# A nanobody against a bacterial outer membrane lipoprotein-sorting protein

The target, a bacterial outer membrane lipoprotein-sorting protein or possibly one domain of it: MELNEIMNELKSLGTERTKKIYISNGAKEPVFGVTISAMKPIFKKIKYNQPLAEQLYATGNYDAMYLAGMIAKKN

The starting nanobody: QVQLVESGGGLVQAGGSLRLSCAASGFTDPPFITAWYRQAPGKEREWVAAIDELTGSTKYADSVKGRFTISRDNAKNTVYLQMNSLKPEDTAVYYCYVFASDEYWGQGTQVTVSA

Here is the predicted structure of the unmutated complex.
């Protein structure tokens, strides 16, 4: 999956309930409001990918930065 | 079943320090956000600090920045709140909060700061 595809999918998976929870706990916009369980299928498709993790982190989007942490290369 | 157990509360003089602990157990999905909230008598519960469980990123309410530090010990499944330079206005019941698949709250631990 490419960056634009991932960002579109994250946006579609976001909910206002989860977004409000994240903001109440100190997250700052932009936030889509995507749960860890909703991110798992995306992680399974991309697995570990450090260049993509860096692109996701650079977006500044709260949910994308979290996914970046999940897919970051171990070594 | 999910359990959150706070400890470390007590009585301390202004300018003193305390460290609160929140031990988490029983989660089937890993915690995503762990936070501390507090509630003084007659006031609404307010957010104090939060840590993202994956990234380790920390966030603080303006009223506690520079004085409080939230941290995590992954080996113990425990989150801490180090409270320094305590003031009487920090007096409250402090609650551990976790968001995973749902929101979970601890029972609270009393912190009292005397002048």
């Amino acid at each position: 999956m490419e960056l634009n595809e991932i960002m579109n999918e994250l946006k579609s998976l976001g909910t206002e309930r989860t977004k409000k929870i994240y903001i109440s706990n100190g997250a700052k916009e932009p936030v889509f409001g995507v749960t860890i369980s909703a991110m798992k299928p995306i992680f399974k498709k991309i697995k570990y990918n450090q260049p993509l993790a860096e692109q996701l982190y650079a977006t500044g989007n709260y949910d994308a930065m979290y996914l970046a942490g999940m897919i970051a290369k171990k070594n | 079943q999910v359990q959150l157990v706070e400890s470390g509360g007590g009585l301390v003089q202004a300018g003193g320090s305390l460290r609160l602990s929140c031990a988490a157990s029983g989660f089937t999905d890993p915690p995503f956000i762990t936070a501390w909230y507090r509630q003084a008598p007659g006031k609404e519960r307010e957010w104090v600090a939060a840590i993202d469980e994956l990234t380790g990123s920390t966030k603080y309410a303006d009223s506690v920045k520079g004085r409080f530090t939230i941290s995590r010990d992954n080996a113990k499944n425990t989150v801490y709140l180090q409270m320094n330079s305590l003031k009487p206005e920090d007096t409250a019941v402090y609650y551990c909060y976790v968001f995973a698949s749902d929101e979970y709250w601890g029972q609270g631990t009393q912190v009292t700061v005397s002048a």

The site was largely helical. The binder's CDR3 lay against target Ile21 and Tyr22, CDR1 reached across to target Ile36, Lys40 and Tyr66, and CDR2 covered target Tyr66, Gly69 and Met70. The binder's Tyr37 and Tyr97 both hydrogen-bonded to target Asn25. Numbering is sequential along each chain, not by an antibody scheme, and residues belong to the binder unless marked as the target's.

All structures and binding effects here were predicted by a model, and none was measured. Each design was made from the best one so far, the incumbent, and compared with it.

## CDR3 and target Thr35 to Ser37

The first design changed Ser101 to Asp in CDR3 and was predicted to be tolerated, with no clear gain. Serine had made no steady contact, whereas aspartate hydrogen-bonded to the backbone of target Ile36 and Ser37 and to the Ser37 side chain. Meanwhile, Trp47 lost touch with target Gly26. New hydrogen bonds need not bring a net benefit, since their partners must first give up water. The starting design remained the incumbent.

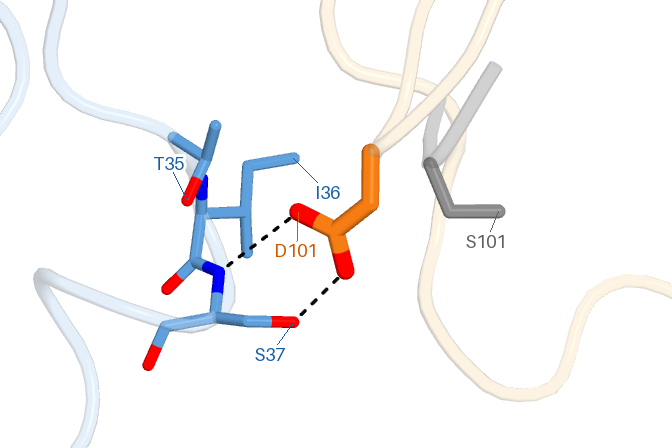
Ser101 to Asp beside target Thr35, Ile36 and Ser37, with the old side chain gray, the new one orange and target residues blue. Throughout, dashed lines are the polar contacts of just the one model drawn; a bond that most other predictions lack is treated as absent in the text.

Combining Ile33 to Leu, Ala100 to Asp and Ser101 to Asp was predicted to be advantageous. In CDR1, Leu33 kept isoleucine's contacts with target Tyr22 and Asn25. Asp100 only grazed target Ile36, while Asp101 hydrogen-bonded to target Thr35 and Ser37 and made a backbone hydrogen bond with target Arg17. Asp102 lost its salt bridge to that arginine, and Phe32 left target Tyr22. Asp101 alone had not helped, so the gain apparently needed at least one companion change. This design became the incumbent.

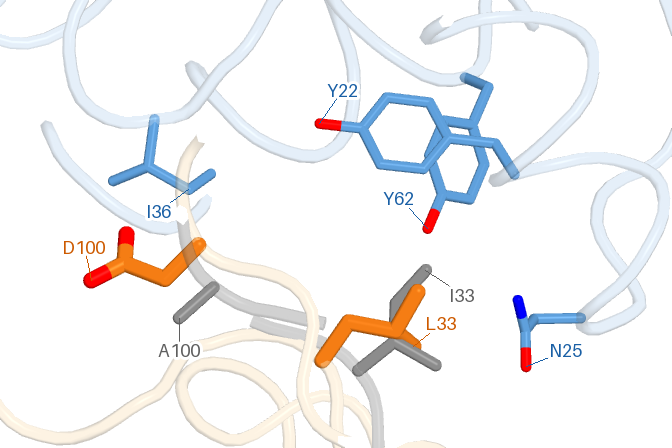
Ile33 to Leu and Ala100 to Asp, with target Tyr22, Asn25, Ile36 and Tyr62.

## The face around target Ile21, Tyr22 and Asn25

Changing Leu54 to Pro and Phe99 to Ser was predicted to be severely damaging. Leu54 in CDR2 had covered target Tyr66, Gly69 and Met70, and Phe99 in CDR3 had rested against target Thr18, Ile21, Tyr22 and Thr35. The variant could not be placed reliably on the target. Shrinking two hydrophobic side chains at once was the likely cause, though their shares could not be separated.

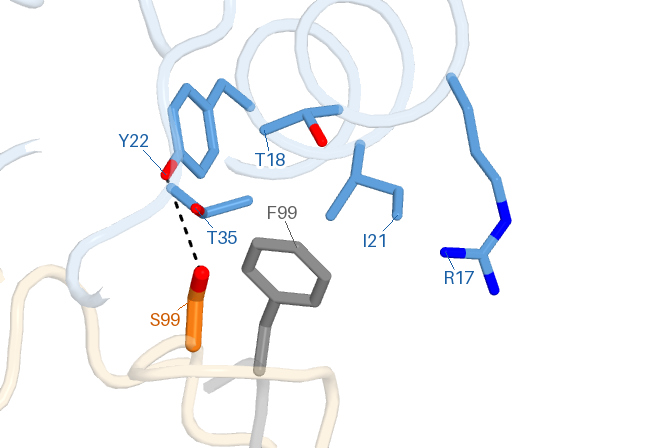
Phe99 to Ser, with target Arg17, Thr18, Ile21, Tyr22 and Thr35.

A single change, Glu103 to Trp, was also predicted to be highly damaging. This CDR3 glutamate had lain against target Ile21, and no dependable binding mode emerged without it. An indole may have been too bulky there, or the lost charge may have mattered; the one old contact did not settle which.

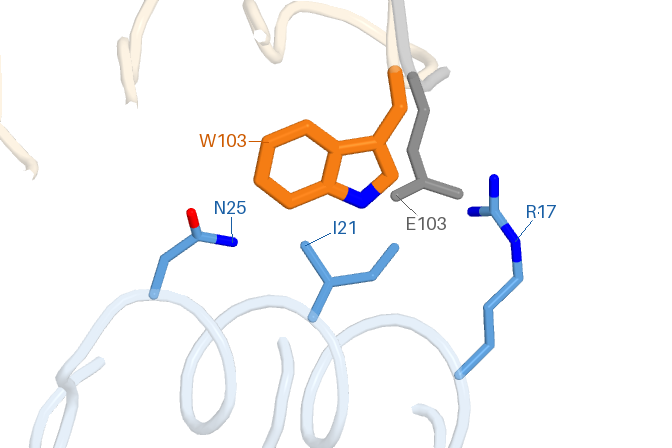
Glu103 to Trp, laid onto the earlier design's pose, with target Arg17, Ile21 and Asn25.

The next design joined Phe32 to Gly, Phe99 to Leu and Asp101 to Ser, and was predicted to be very damaging. Its position on the target was uncertain. Phe32 had only brushed target Tyr66, but glycine could have loosened CDR1. Serine also removed the carboxylate facing target Thr35 and Ser37, and leucine reshaped the contact with target Ile21 and Tyr22. No one change could be blamed.

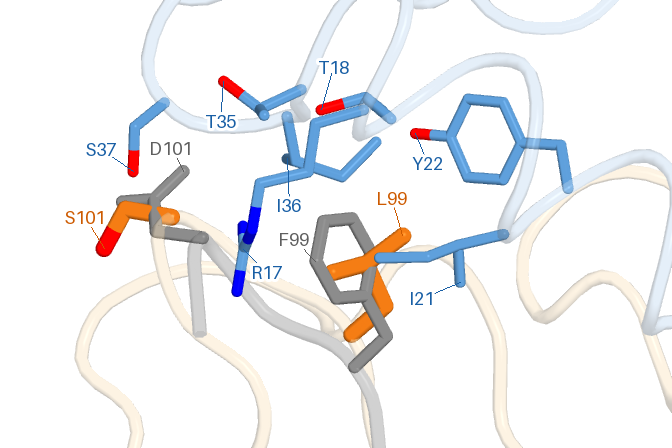
Phe99 to Leu and Asp101 to Ser, with target Arg17, Thr18, Ile21, Tyr22, Thr35, Ile36 and Ser37.

Leu54 to Met together with Phe99 to Gly was predicted to be strongly damaging, and gave no trustworthy complex. Methionine kept a nonpolar side chain available for target Tyr66 and Met70, whereas glycine left nothing to cover target Ile21 and Tyr22. Chemically, position 99 was the likelier source of trouble.

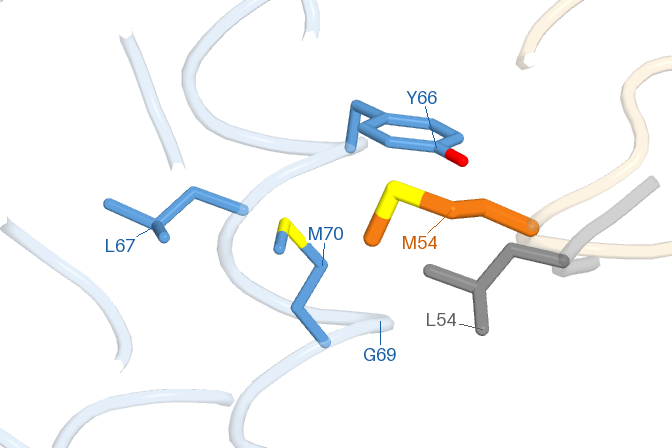
Leu54 to Met, laid onto the earlier design's pose, with target Tyr66, Leu67, Gly69 and Met70.

On its own, Leu33 to Trp was predicted to be severely damaging. Leucine had fitted against target Tyr22 and Asn25, but with tryptophan the binder found no convincing placement. The space probably could not take a large, rigid ring system.

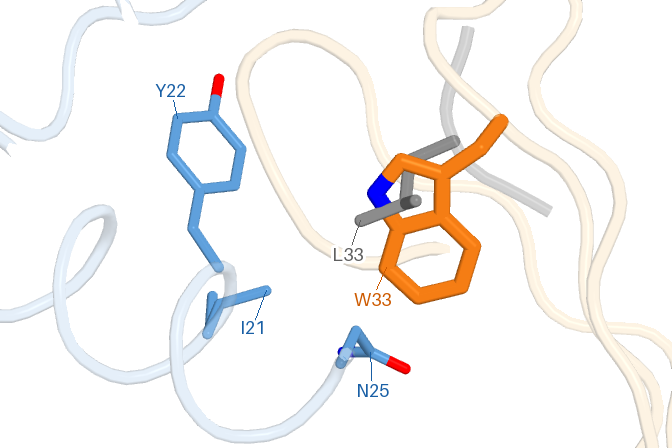
Leu33 to Trp, with target Ile21, Tyr22 and Asn25.

The pairing of Ala35 to Ser in CDR1 with Ala50 to His in CDR2 was predicted to be damaging. Both alanines had sat just within reach of target Asn25, and the variant's contacts could not be established. Larger, more polar groups may have crowded the asparagine rather than bonding to it.

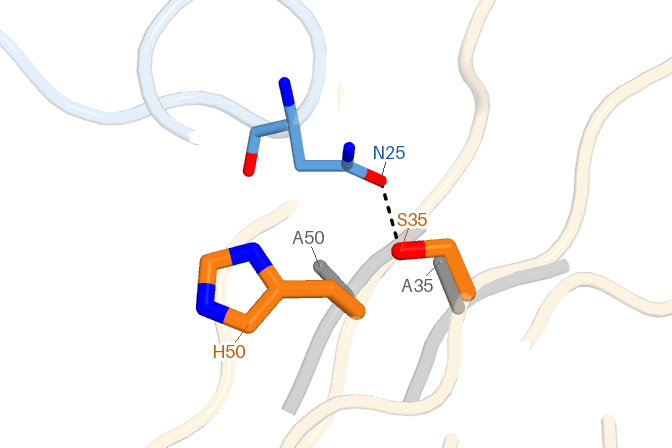
Ala35 to Ser and Ala50 to His, with target Asn25.

Returning Leu33 to Ile while changing Phe99 to Leu was predicted to be damaging. Ile33 lost target Tyr22 and only skimmed target Asn25 and Tyr62. Leu99 held target Ile21 and Tyr22 but gave up target Thr18 and Thr35, and Asp101 lost its hydrogen bond to that same Thr35. Phe32 gained target Tyr22 and Tyr62, and Tyr97 hydrogen-bonded to target Asn25, evidently without making up the difference. The incumbent had now outlasted every challenge since it gained Leu33.

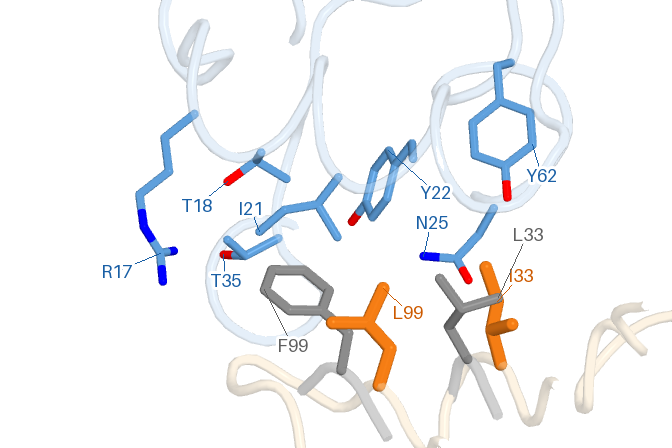
Phe99 to Leu and Leu33 to Ile, with target Arg17, Thr18, Ile21, Tyr22, Asn25, Thr35 and Tyr62.

## CDR1, CDR2 and the surface around target Tyr66

A design carrying Phe32 to Ile and Leu54 to Ile was predicted to be tolerated, leaving the incumbent in place. Ile32 settled against target Ile36 and Tyr66, where phenylalanine had made only glancing contact with the tyrosine. Ile54 kept target Tyr66 and Gly69 but no longer reached target Met70, and Lys59 picked up target Ala27. A gain in one loop may have offset a loss in the other.

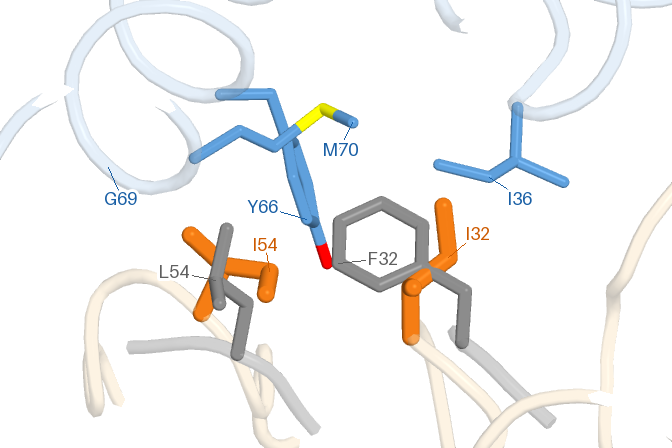
Leu54 to Ile and Phe32 to Ile, with target Ile36, Tyr66, Gly69 and Met70.

Phe32 to Val, Leu33 to Val and Phe99 to Leu were together predicted to be tolerated, again without displacing the incumbent. Val32 nestled among target Tyr22, Ile36, Tyr62 and Tyr66. Nearby, the Pro30 backbone hydrogen-bonded to target Tyr66, and Asp52 to target Tyr62. Against this, Val33 lost target Tyr22, Leu99 covered only target Ile21 and Tyr22, and Asp101 lost its bond to target Thr35. A smaller side chain at 32 seemed to seat CDR1 more closely, with losses elsewhere perhaps cancelling the benefit.

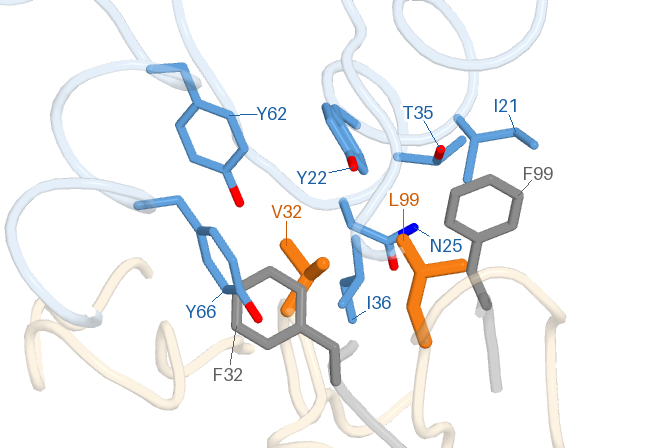
Phe99 to Leu and Phe32 to Val, with target Ile21, Tyr22, Asn25, Thr35, Ile36, Tyr62 and Tyr66.

Made alone, Leu54 to Met was predicted to be advantageous, and this design became the incumbent. Methionine touched the same target Tyr66, Gly69 and Met70, and Asp101 lost some packing against target Ser37, so the contacts did not explain the gain. A longer, flexible side chain may simply have followed the helix surface better. The result also pointed to Gly99 as the problem in the earlier design containing Met54.

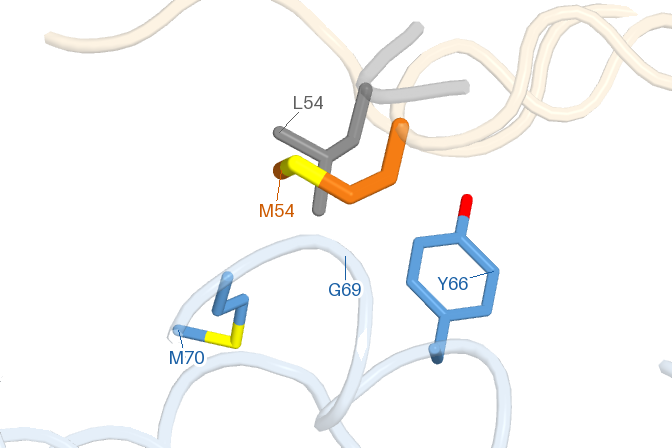
Leu54 to Met, with target Tyr66, Gly69 and Met70.

Next came Phe32 to Ile with Phe99 to Leu, which was predicted to be strongly advantageous. Phe32 had by then touched target Ile36 and Tyr66; Ile32 added target Tyr22 and Tyr62. Leu99 kept target Ile21 and Tyr22 while releasing target Thr18. Asp29 gained target Ile36, the Pro30 backbone bonded to target Tyr66, and Asp52 moved from target Tyr66 to Tyr62. Tyr37 lost packing against target Asn25, and Asp101 its backbone bond with target Arg17.

Neither change had been tested alone, and both had appeared in designs that brought no gain. With Leu33 and Met54 present, two compact aliphatic side chains may have fitted around target Tyr22 better than two rings. Both changes passed into the new incumbent.

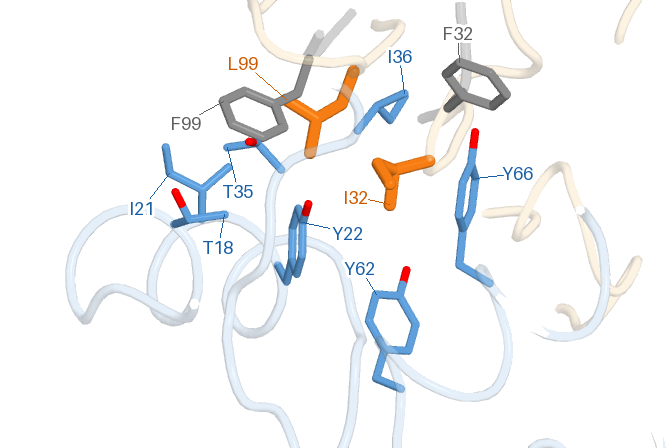
Phe99 to Leu and Phe32 to Ile, with target Thr18, Ile21, Tyr22, Thr35, Ile36, Tyr62 and Tyr66.

Within CDR2, Met54 to Gln plus Lys59 to Gly was predicted to be damaging. Glutamine, similar in length but polar, kept target Tyr66 and Gly69 and lost target Met70. Glycine removed an unfavorable approach of like charges between Lys59 and target Lys28, but also gave up contact with that lysine and target Gly26. The lost packing apparently outweighed any electrostatic relief.

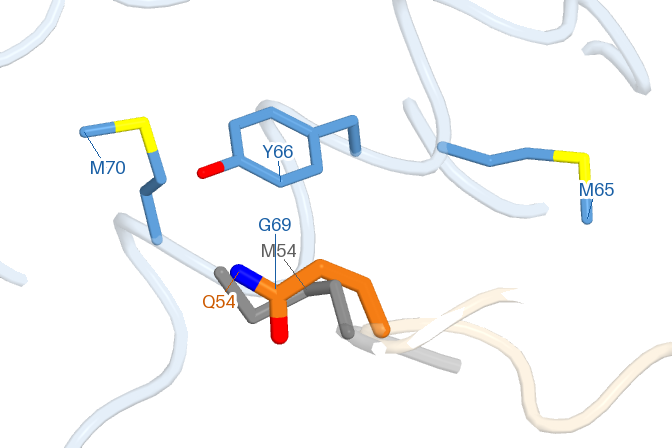
Met54 to Gln, with target Met65, Tyr66, Gly69 and Met70.

## The binder loops around target Ile36

Changing Asp29 to Trp and Asp101 to His was predicted to be highly damaging, and left the binding mode unresolved. Asp29 in CDR1 had touched target Ile36 and formed a salt bridge with target Lys40. Asp101 had hydrogen-bonded to the backbone of target Ile36 and Ser37 and to the serine side chain. Small carboxylates suit such partners, and bulky rings probably could not stand in for them, though either change might have done most of the harm.

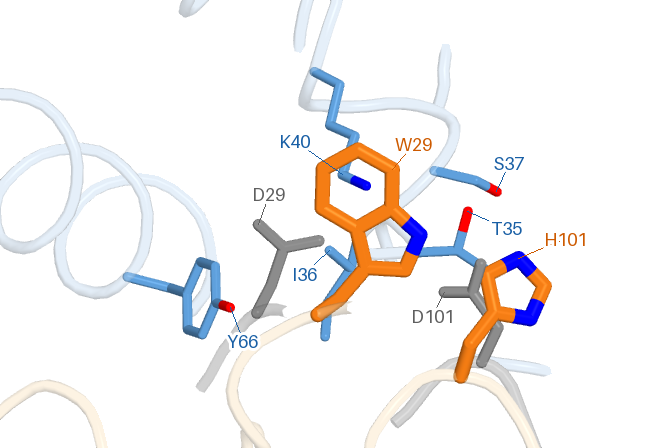
Asp101 to His and Asp29 to Trp, laid onto the earlier design's pose, with target Thr35, Ile36, Ser37, Lys40 and Tyr66.

Ile32 to Pro, Met54 to Ile and Asp101 to Leu made a design predicted to be severely damaging. No reliable complex was obtained. Proline could have distorted CDR1 where it met the target tyrosines, isoleucine at 54 had previously fallen short of target Met70, and leucine could not accept side-chain hydrogen bonds from target Ser37. Their separate effects remained unknown.

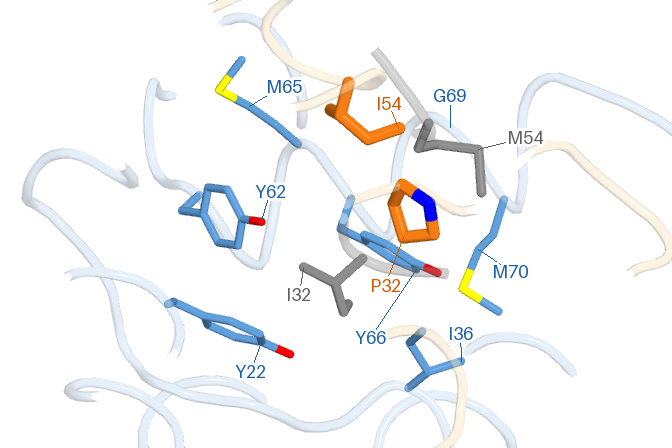
Ile32 to Pro and Met54 to Ile, with target Tyr22, Ile36, Tyr62, Met65, Tyr66, Gly69 and Met70.

The lone change Asp100 to Gly was predicted to be damaging. Both residues made only marginal contact with target Ile36, so nothing local explained it. Farther away, Met54 shifted from target Gly69 toward target Tyr62 and Met65, Thr55 lost target Met65, and Lys59 lost target Lys28. Aspartate may have helped shape CDR3, and through it the binder's orientation.

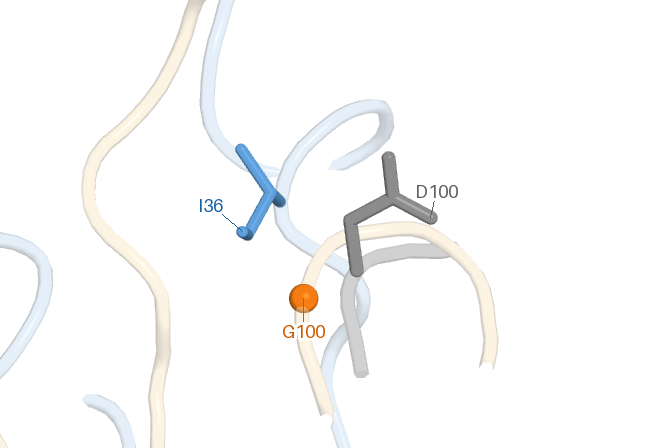
Asp100 to Gly, with target Ile36.

## The whole interface

The best design overall was the incumbent carrying Ile32, Leu33, Met54, Leu99, Asp100 and Asp101. It was predicted to be strongly advantageous relative to the start, and its interface was modelled with confidence.

The final sequence: QVQLVESGGGLVQAGGSLRLSCAASGFTDPPILTAWYRQAPGKEREWVAAIDEMTGSTKYADSVKGRFTISRDNAKNTVYLQMNSLKPEDTAVYYCYVLDDDEYWGQGTQVTVSA

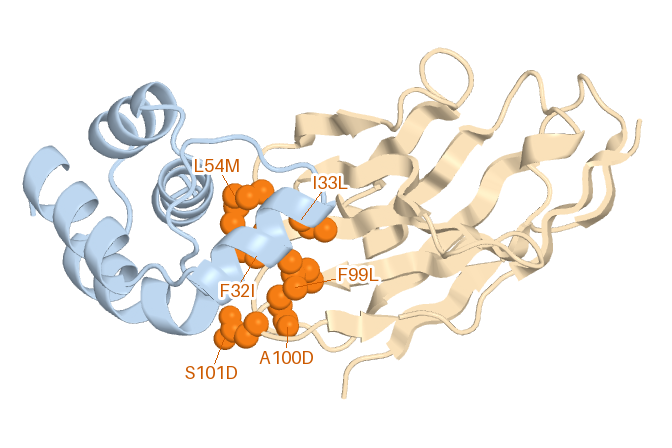
The final complex, with the target pale blue, the binder pale orange and side chains that differ from the start as orange spheres.

The predictions favored moderately sized hydrophobic side chains at the heart of the interface: isoleucine at 32 among target Tyr22, Ile36, Tyr62 and Tyr66, paired with leucine at 99 against target Ile21 and Tyr22. Leucine suited position 33 beside target Asn25, and methionine suited position 54 across target Tyr66, Gly69 and Met70.

Around that core, the favored design kept Asp29 facing target Lys40, Asp101 bonded to target Ile36 and Ser37, and Asp100 in an apparently supporting role. Tyr37 and Tyr97 hydrogen-bonded to target Asn25, although neither was ever varied.

The predictions disfavored tryptophan at 33 or 103 and glycine at 100. On the weaker evidence of combined changes, they also argued against glycine or proline at 32, serine or glycine at 99, larger residues at 35 and 50, trading away Met54 and Lys59, and bulky replacements for the aspartates at 29 and 101.